# A nanobody at the helix and strand of HypA

A tyrosine on a helix was the most distinctive residue of the site on the target, the hydrogenase maturation factor HypA. In the starting model, the nanobody's CDR1 and CDR2 loops gathered around its ring, while CDR3 ran along a neighbouring strand. Nothing was measured in a laboratory: structures and outcomes alike came from computational prediction.

Target sequence: MHEFSLIQNLLQQCEYHAEQAGSHKVLAIHVSIGMMAGVEPELFKRAYDTFRQQTVCSDAELEIHWQPLELFCLQCASLTSLHEPRYSCQQCGSTSVRVEKGEDILLMRLEME

Starting nanobody: EVQLAESGGGLVEPGGSLRLSCAASGRTSGLFLMGWGRQAPGKQRELVATIFPNGVPFYVDSVKGRFTISRDNAKNTVYLQMNSLKPEDTAVYYCNAQPPFRLSLSGFSWGQGTQVTVSS

Co-folded model of the target and the binder:
Amino acid sequence: MHEFSLIQNLLQQCEYHAEQAGSHKVLAIHVSIGMMAGVEPELFKRAYDTFRQQTVCSDAELEIHWQPLELFCLQCASLTSLHEPRYSCQQCGSTSVRVEKGEDILLMRLEME
Amino acid sequence: EVQLAESGGGLVEPGGSLRLSCAASGRTSGLFLMGWGRQAPGKQRELVATIFPNGVPFYVDSVKGRFTISRDNAKNTVYLQMNSLKPEDTAVYYCNAQPPFRLSLSGFSWGQGTQVTVSS
């Protein structure tokens, strides 16, 4: 996905939530970027800085939270955190795993006036 | 889970119009953003238009002024009116539902798609 499209989606959701809350100003935005989401945090931030002008987010601080891959093992119930794309349990070696985190880009929290 | 069913695609001449429909069924009580994406052969899927529950729309620049998105919340249905169609609009068009707080396409629900072909 193109970073500009992600930022447009983010800003639209910010405007929607601000309107629902009766606010005209967002103070801070917390975004989680999964390591497997295919988005570079620095490029995401530069795109945000470019498009935030003249929106409810024009003065909003963007905080990016990098999210490593987290796997739950269905064989041994271990929770494994990884910084590489290895879809196997580090405790028992099983590939029967469920991905808990690391594949999405999430709007975690908005702070508004 | 929500199921999305698209209809209304087809073959049309350049400058023509089509109206796409997408009905949501299943777990519809948590619907938030609905919209349309498209995928041309050999390209990645891209978002085209989205619409909030309150009716506020958003469009990518390439379709602004030509496409109009709307929704009927009572029917859990979203529509895309496509006017002034160009050959470059040729693609499979997919309906989507985006849960709140998700930004990446991998977290969206998608329909099976409907083919739109703009050709003389």

Residues were numbered sequentially along each chain, without an antibody scheme. Binder Phe32, Phe52, Pro53 and Asn54 surrounded the target's Tyr16, and the backbones of binder Phe101 and Leu103 paired with those of target Leu107 and Ile105. Each design made one or more swaps in the current lead, the best nanobody up to that point.

## CDR3 along the target strand

The first design put glutamate in place of Leu33 in CDR1, with leucine in place of Phe101 and phenylalanine in place of Leu105 in CDR3. It was disfavored by the calculation and dropped. Leu33 had grazed target Asn9 and Gln13, Phe101 had rested against target His17 and Leu107, and Leu105 had touched target Met1. The variant could not be placed reliably on the target, so no new contacts were available to explain the result.

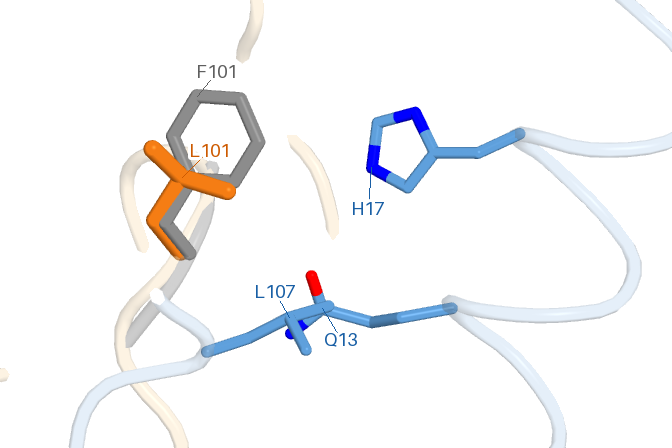
Leucine in place of Phe101, with the old side chain in gray, the new one in orange, and target Gln13, His17 and Leu107 in blue. Here and below, any dashes link polar atoms that lie close in one sampled model; the discussion ignores those that don't recur across predictions.

With glycine in place of Phe101, the modelled interaction got stronger, and this design became the current lead. The ring's packing against target His17 and Leu107 disappeared, but the backbone hydrogen bonds to target Gln13 and Leu107 survived. Further along the loop, binder Arg102 settled against target Asp104, while Ser104 and Ser106 gave up some contacts. The useful part of position 101 therefore seemed to be its backbone, which glycine may have let sit with less strain.

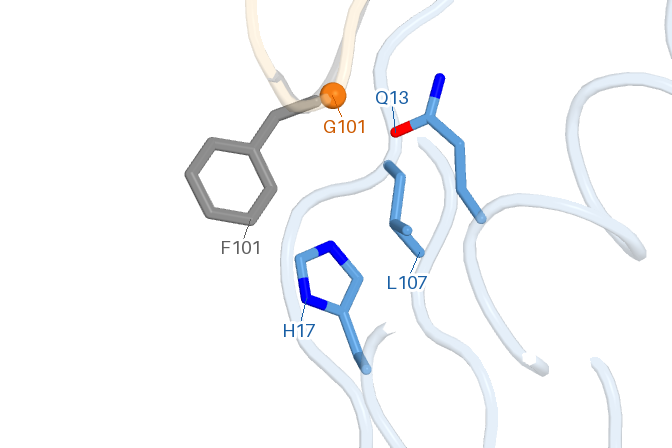
Glycine in place of Phe101, beside target Gln13, His17 and Leu107.

Isoleucine in place of Leu103, also in CDR3, made no clear difference to the prediction and was not kept. Leucine had lain between helix and strand, against target Asn9, Leu10 and Ile105. Its isomer preserved those contacts and the backbone bonds, and also reached target Leu6, Leu106 and Leu107. Either side chain apparently suited this largely hydrophobic patch, and touching more of it brought no evident advantage.

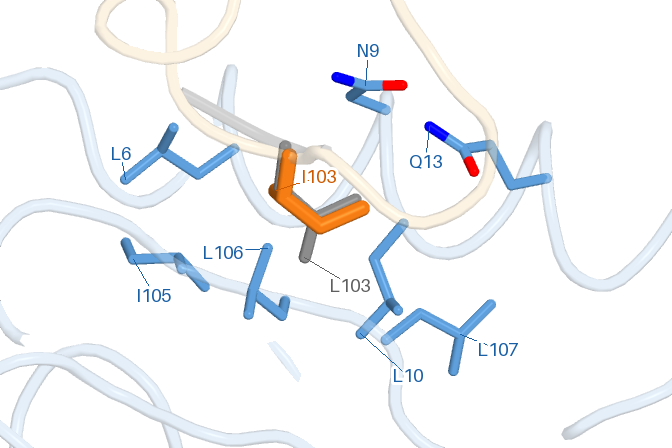
Isoleucine in place of Leu103, among target Leu6, Asn9, Leu10, Ile105 and Leu107.

The next design combined lysine in place of Val56 in CDR2 with threonine in place of Arg102 in CDR3. The calculation favored it, and both swaps entered the current lead. Valine had made no lasting contact, whereas the longer, positively charged lysine formed a salt bridge with target Glu15. Threonine gave up arginine's salt bridge to target Asp104 and its packing there and on Leu106, but kept the backbone bonds to the helix. The new charge pair was a plausible source of the gain, although neither swap was tested alone.

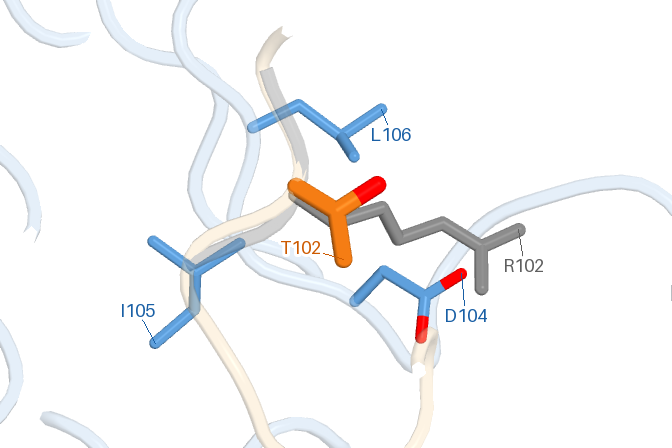
Threonine in place of Arg102, next to target Asp104, Ile105 and Leu106.

Phenylalanine in place of both Thr102 and Leu105 was predicted to be harmless but no help, so the current lead stood. The ring at 102 lay against target Asp104 and Leu106, where threonine had offered only backbone bonds to the helix. The ring at 105 reached target Met1, which leucine no longer touched consistently. Extra hydrophobic bulk at these CDR3 positions seemed to matter little.

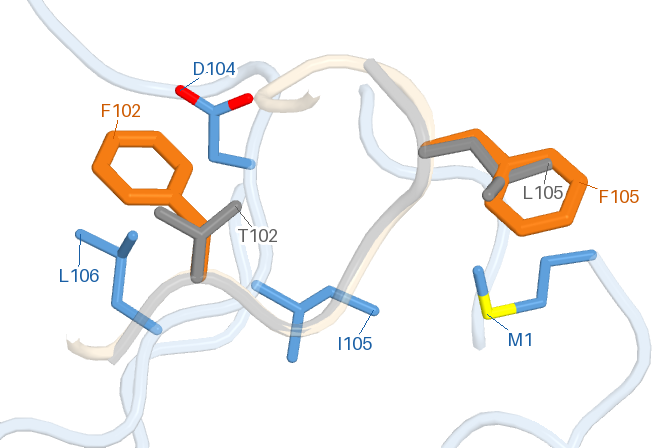
Phenylalanine in place of Thr102 and Leu105, with target Met1, Asp104, Ile105 and Leu106.

Aspartate in place of Phe32 in CDR1 came with tryptophan in place of Leu103 and serine in place of Leu105. The modelled interaction got weaker, and the design was set aside. Phe32 had covered target Gln13, Tyr16 and His17, but aspartate only skimmed the helix. CDR3 also slipped along the strand: tryptophan took over the backbone bond to target Leu107 from Gly101, and serine now paired with target Ile105. Either the lost aromatic packing or this shift, perhaps forced by the bulky indole, could have been responsible.

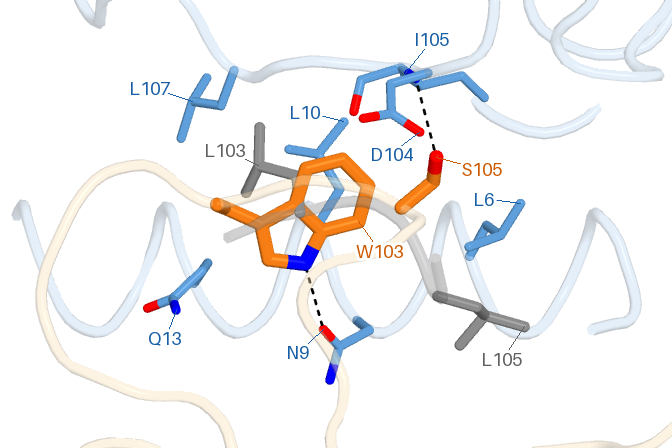
Tryptophan in place of Leu103 and serine in place of Leu105 near target Leu6, Leu10, Ile105 and Leu107, with the old binder laid onto the new pose.

## The helix face and the groove beside it

Tyrosine in place of Phe58 in CDR2 was predicted to be helpful and was carried forward. The ring still rested on target Gln12, and the added hydroxyl donated a hydrogen bond to target Glu15, already the partner of binder Lys56. The swap thus appeared to add a polar contact without sacrificing any packing.

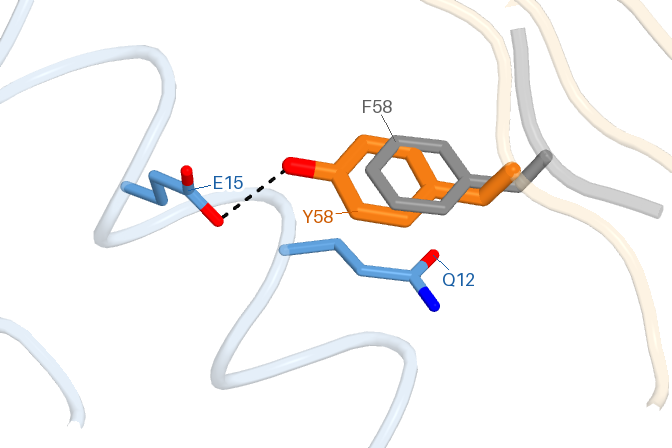
Tyrosine in place of Phe58, beside target Gln12 and Glu15.

On this new background, isoleucine in place of Leu103 left the modelled interaction about as strong as before, and leucine stayed. Isoleucine again extended the packing to target Leu6 and Leu107, and binder Ser104 gained a backbone bond to target Ile105. These additions did not translate into a predicted benefit.

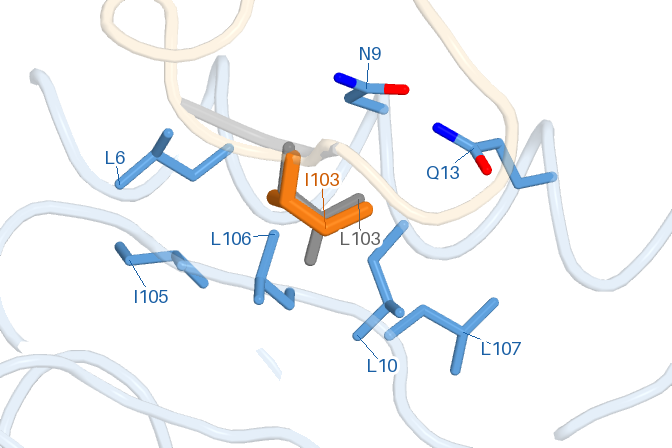
Isoleucine in place of Leu103, with target Leu6, Leu10, Ile105, Leu106 and Leu107.

A design with isoleucine in place of Pro53 in CDR2 and glycine in place of Gln98 in CDR3 was disfavored by the calculation and discarded. Proline had sat against target Tyr16, which isoleucine merely brushed, and glycine could not reproduce glutamine's hydrogen bond to target Asn9. The bond from binder Tyr58 to target Glu15 also vanished. Proline's rigid ring may have helped hold CDR2 in shape, though this design alone could not separate the swaps.

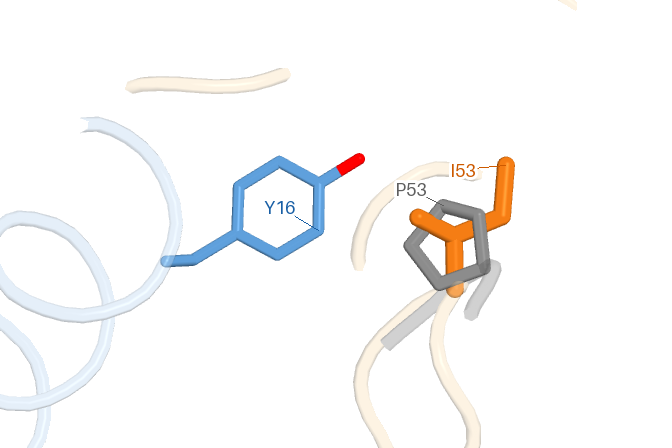
Isoleucine in place of Pro53, next to target Tyr16.

Alanine in place of Phe32, together with isoleucine in place of Thr102, was predicted to be very harmful, and neither was kept. Alanine made none of the ring's contacts with the helix. The loss spread to its neighbours, as binder Phe52 and Gly101 let go of target Gln13 and Asn54 left target Tyr16. Isoleucine added packing on target Asp104 and Leu106, much as the tolerated phenylalanine had, which made the missing CDR1 ring the likelier cause.

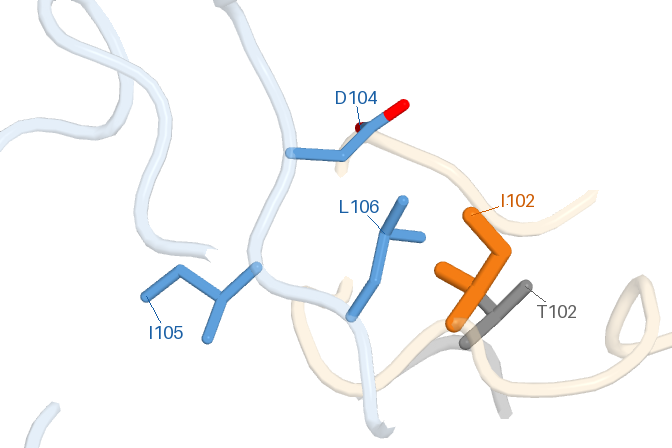
Isoleucine in place of Thr102, beside target Asp104, Ile105 and Leu106.

Another design placed serine in place of Asn54 and phenylalanine in place of Tyr58 in CDR2, plus asparagine in place of Phe108 in CDR3. The modelled interaction got much weaker, leaving the current lead unchanged. Serine only grazed target Tyr16, where asparagine had packed, and removing the hydroxyl at 58 removed the bond to target Glu15. Position 108 lost a faint contact with target Asn9. The reversal at 58 probably contributed, but the size of the drop suggested that the other swaps mattered too.

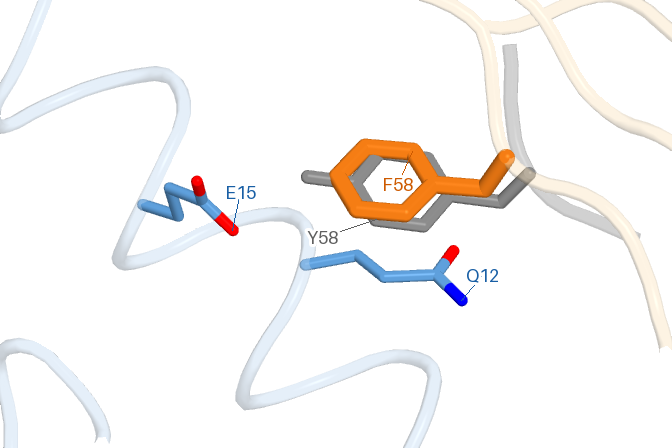
Phenylalanine in place of Tyr58, with target Gln12 and Glu15.

Proline in place of Tyr58, as a single swap, was strongly disfavored by the calculation and was not adopted. Proline still touched target Gln12 but could not hydrogen-bond to Glu15. It also lacks a backbone amide hydrogen and restricts the chain's geometry, so it may have strained this part of CDR2 as well as removing the aromatic ring.

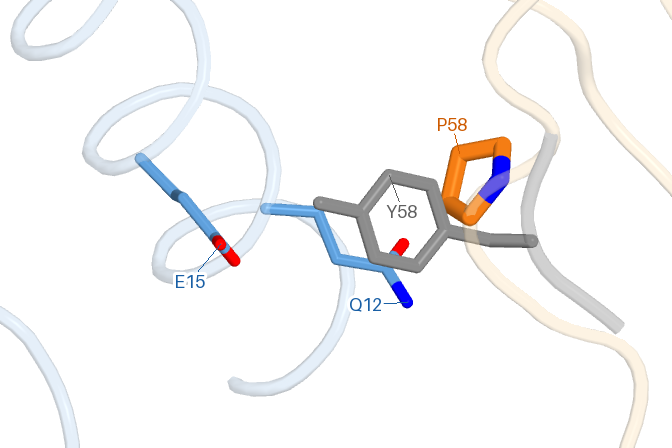
Proline in place of Tyr58, near target Gln12 and Glu15.

With arginine in place of both Lys56 and Tyr58, the modelled interaction got weaker, so lysine and tyrosine remained. Arg56 formed its salt bridge with target Glu19 instead of Glu15, and Arg58 lay against target Gln12 without tyrosine's hydrogen bond. Target Glu15 was left without either partner. More positive charge near these glutamates was apparently no substitute for well-placed groups.

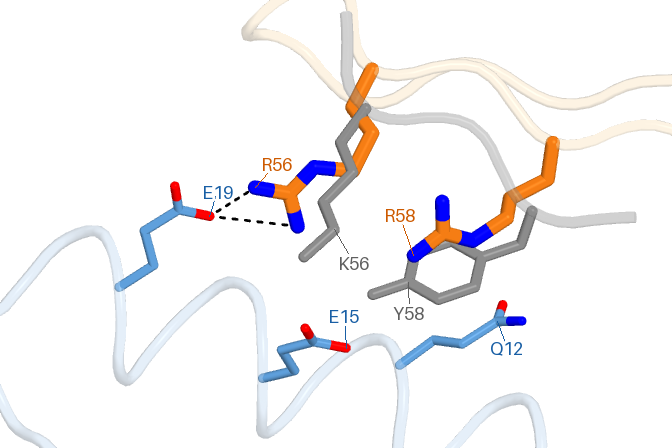
Arginine in place of Lys56 and Tyr58, with target Gln12, Glu15 and Glu19.

## CDR3 between helix and strand

Glycine in place of Gln98, this time alone, was predicted to be harmless, though it offered no gain and was not retained. The hydrogen bond to target Asn9 went, as did the packing of binder Leu33 on target Gln13, so both seemed dispensable. This pointed to the swap at Pro53, alone or in combination, as the source of the earlier pair's loss.

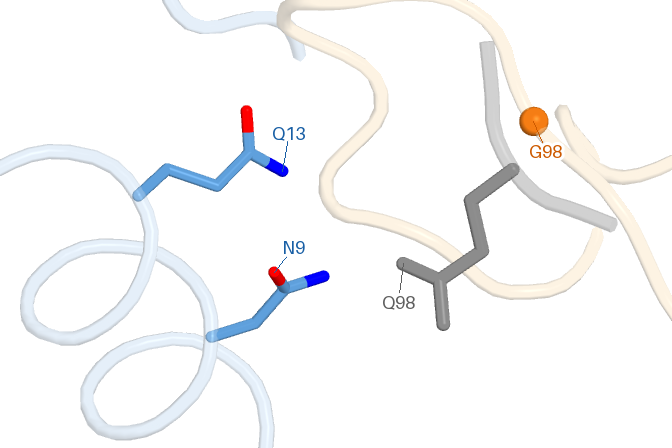
Glycine in place of Gln98, near target Asn9 and Gln13.

Tryptophan in place of Gly101 was paired with valine in place of Leu103. The calculation strongly disfavored the pair, and the current lead held. Tryptophan restored the packing on target His17 and Leu107 that the starting phenylalanine had made. The shorter valine kept target Leu10 and Ile105 and gained Leu6, but no longer packed against Asn9 or Leu106. Since the backbone bonds persisted, the contacts did not fully explain so large a drop. A cost for bulk at 101 would fit the earlier glycine result, although valine may also have underfilled the groove.

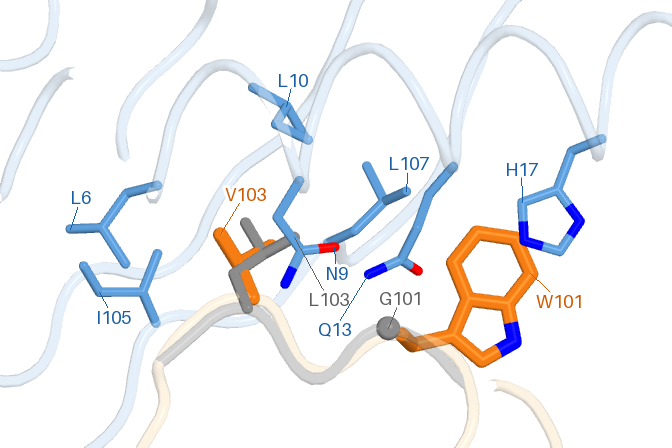
Tryptophan in place of Gly101 and valine in place of Leu103, among target Leu6, Leu10, His17, Ile105 and Leu107.

## CDR1 and its neighbouring loops

Aspartate in place of Gly30 in CDR1 left the prediction essentially unchanged and was not taken forward. Neither residue made a sustained contact with the target, so the new charge probably faced solvent.

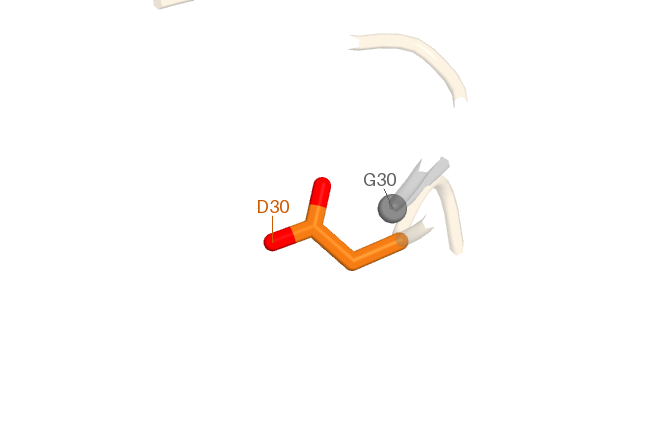
Aspartate in place of Gly30, with no target residue near enough to be drawn.

Isoleucine in place of Phe32 made the modelled interaction much weaker, and phenylalanine stayed. Isoleucine still met target Tyr16 but no longer covered Gln13 or His17, and binder Gly101 lost its backbone bond to target Gln13. That bond had also gone in the designs carrying aspartate or alanine at 32. Hydrophobic character alone thus seemed insufficient, and the broad, flat ring may have both covered the helix and positioned the glutamine for CDR3.

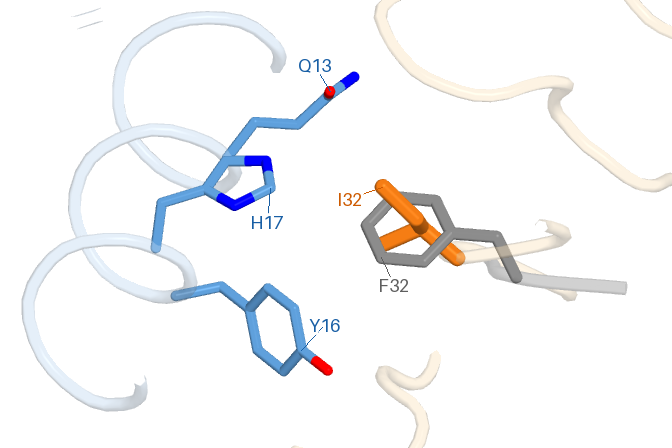
Isoleucine in place of Phe32, beside target Gln13, Tyr16 and His17.

Aspartate in place of Tyr58 was predicted to be very harmful and was rejected. Tyrosine had engaged target Gln12 and Glu15, whereas the variant yielded no trustworthy arrangement of the complex. Loss of the ring and repulsion from the nearby glutamate were reasonable explanations, but no contacts could confirm them.

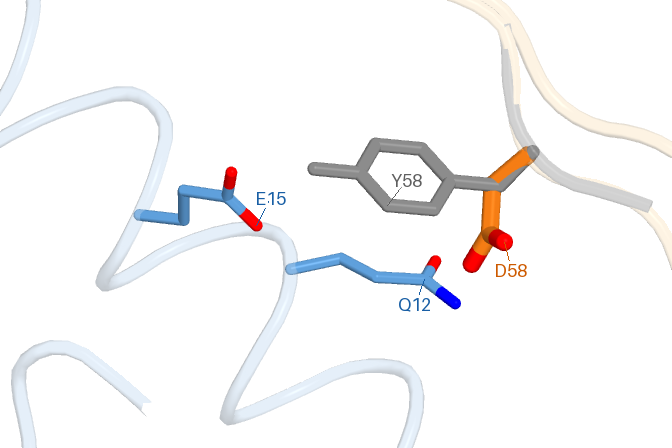
Aspartate in place of Tyr58 near target Gln12 and Glu15, with the variant laid onto the earlier design's pose.

A further design put leucine in place of Pro99, isoleucine in place of Leu103 and proline in place of Leu105, all in CDR3. It was favored by the calculation and became the current lead. Position 99 made no steady contact before or after, and Pro105 only brushed target Leu6. Isoleucine spread onto target Leu6 and Leu107, and binder Ser104 gained a backbone bond to target Ile105. Those same changes had brought no benefit when isoleucine came alone, so the contacts did not explain the gain. Moving the loop's proline from 99 to 105 may have encouraged its bound shape, but no single swap could be credited.

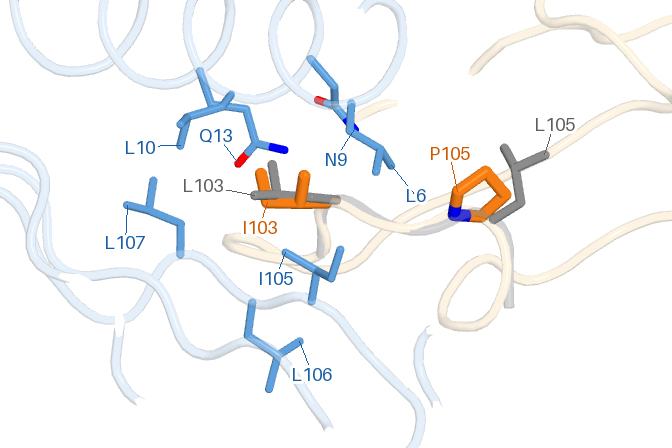
Isoleucine in place of Leu103 and proline in place of Leu105, with target Leu6, Asn9, Leu10, Ile105 and Leu107.

## The interface as a whole

That design was the best overall, with a confidently predicted interface and a modelled interaction much stronger than at the start. It carried Lys56, Tyr58, Leu99, Gly101, Thr102, Ile103 and Pro105.

Final nanobody: EVQLAESGGGLVEPGGSLRLSCAASGRTSGLFLMGWGRQAPGKQRELVATIFPNGKPYYVDSVKGRFTISRDNAKNTVYLQMNSLKPEDTAVYYCNAQLPGTISPSGFSWGQGTQVTVSS

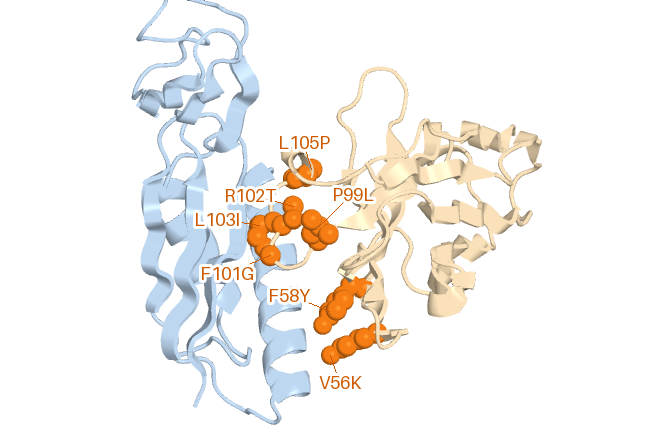
The whole final complex, with the target in pale blue, the binder in pale orange and the side chains that differ from the start as orange spheres.

On the helix, the predictions favored an aromatic ring at binder position 32, spanning target Gln13, Tyr16 and His17, with binder Phe52, Pro53 and Asn54 left in place around the tyrosine. At the acidic edge they favored tyrosine at 58, bonded to target Glu15. Lysine at 56, adopted as part of a pair, bridged target Glu15 and Glu19 in the final model.

Along the strand, the predictions favored backbone pairing with target Ile105 and Leu107, with glycine at binder position 101 and leucine or isoleucine at 103. Binder positions 30, 98, 102 and 105 appeared more tolerant. The calculation argued against losing the ring at 32 and against proline or aspartate at 58. On the less direct evidence of combined swaps, it also disfavored arginines at 56 and 58, replacing Pro53 or Asn54, and tryptophan at 101 or 103.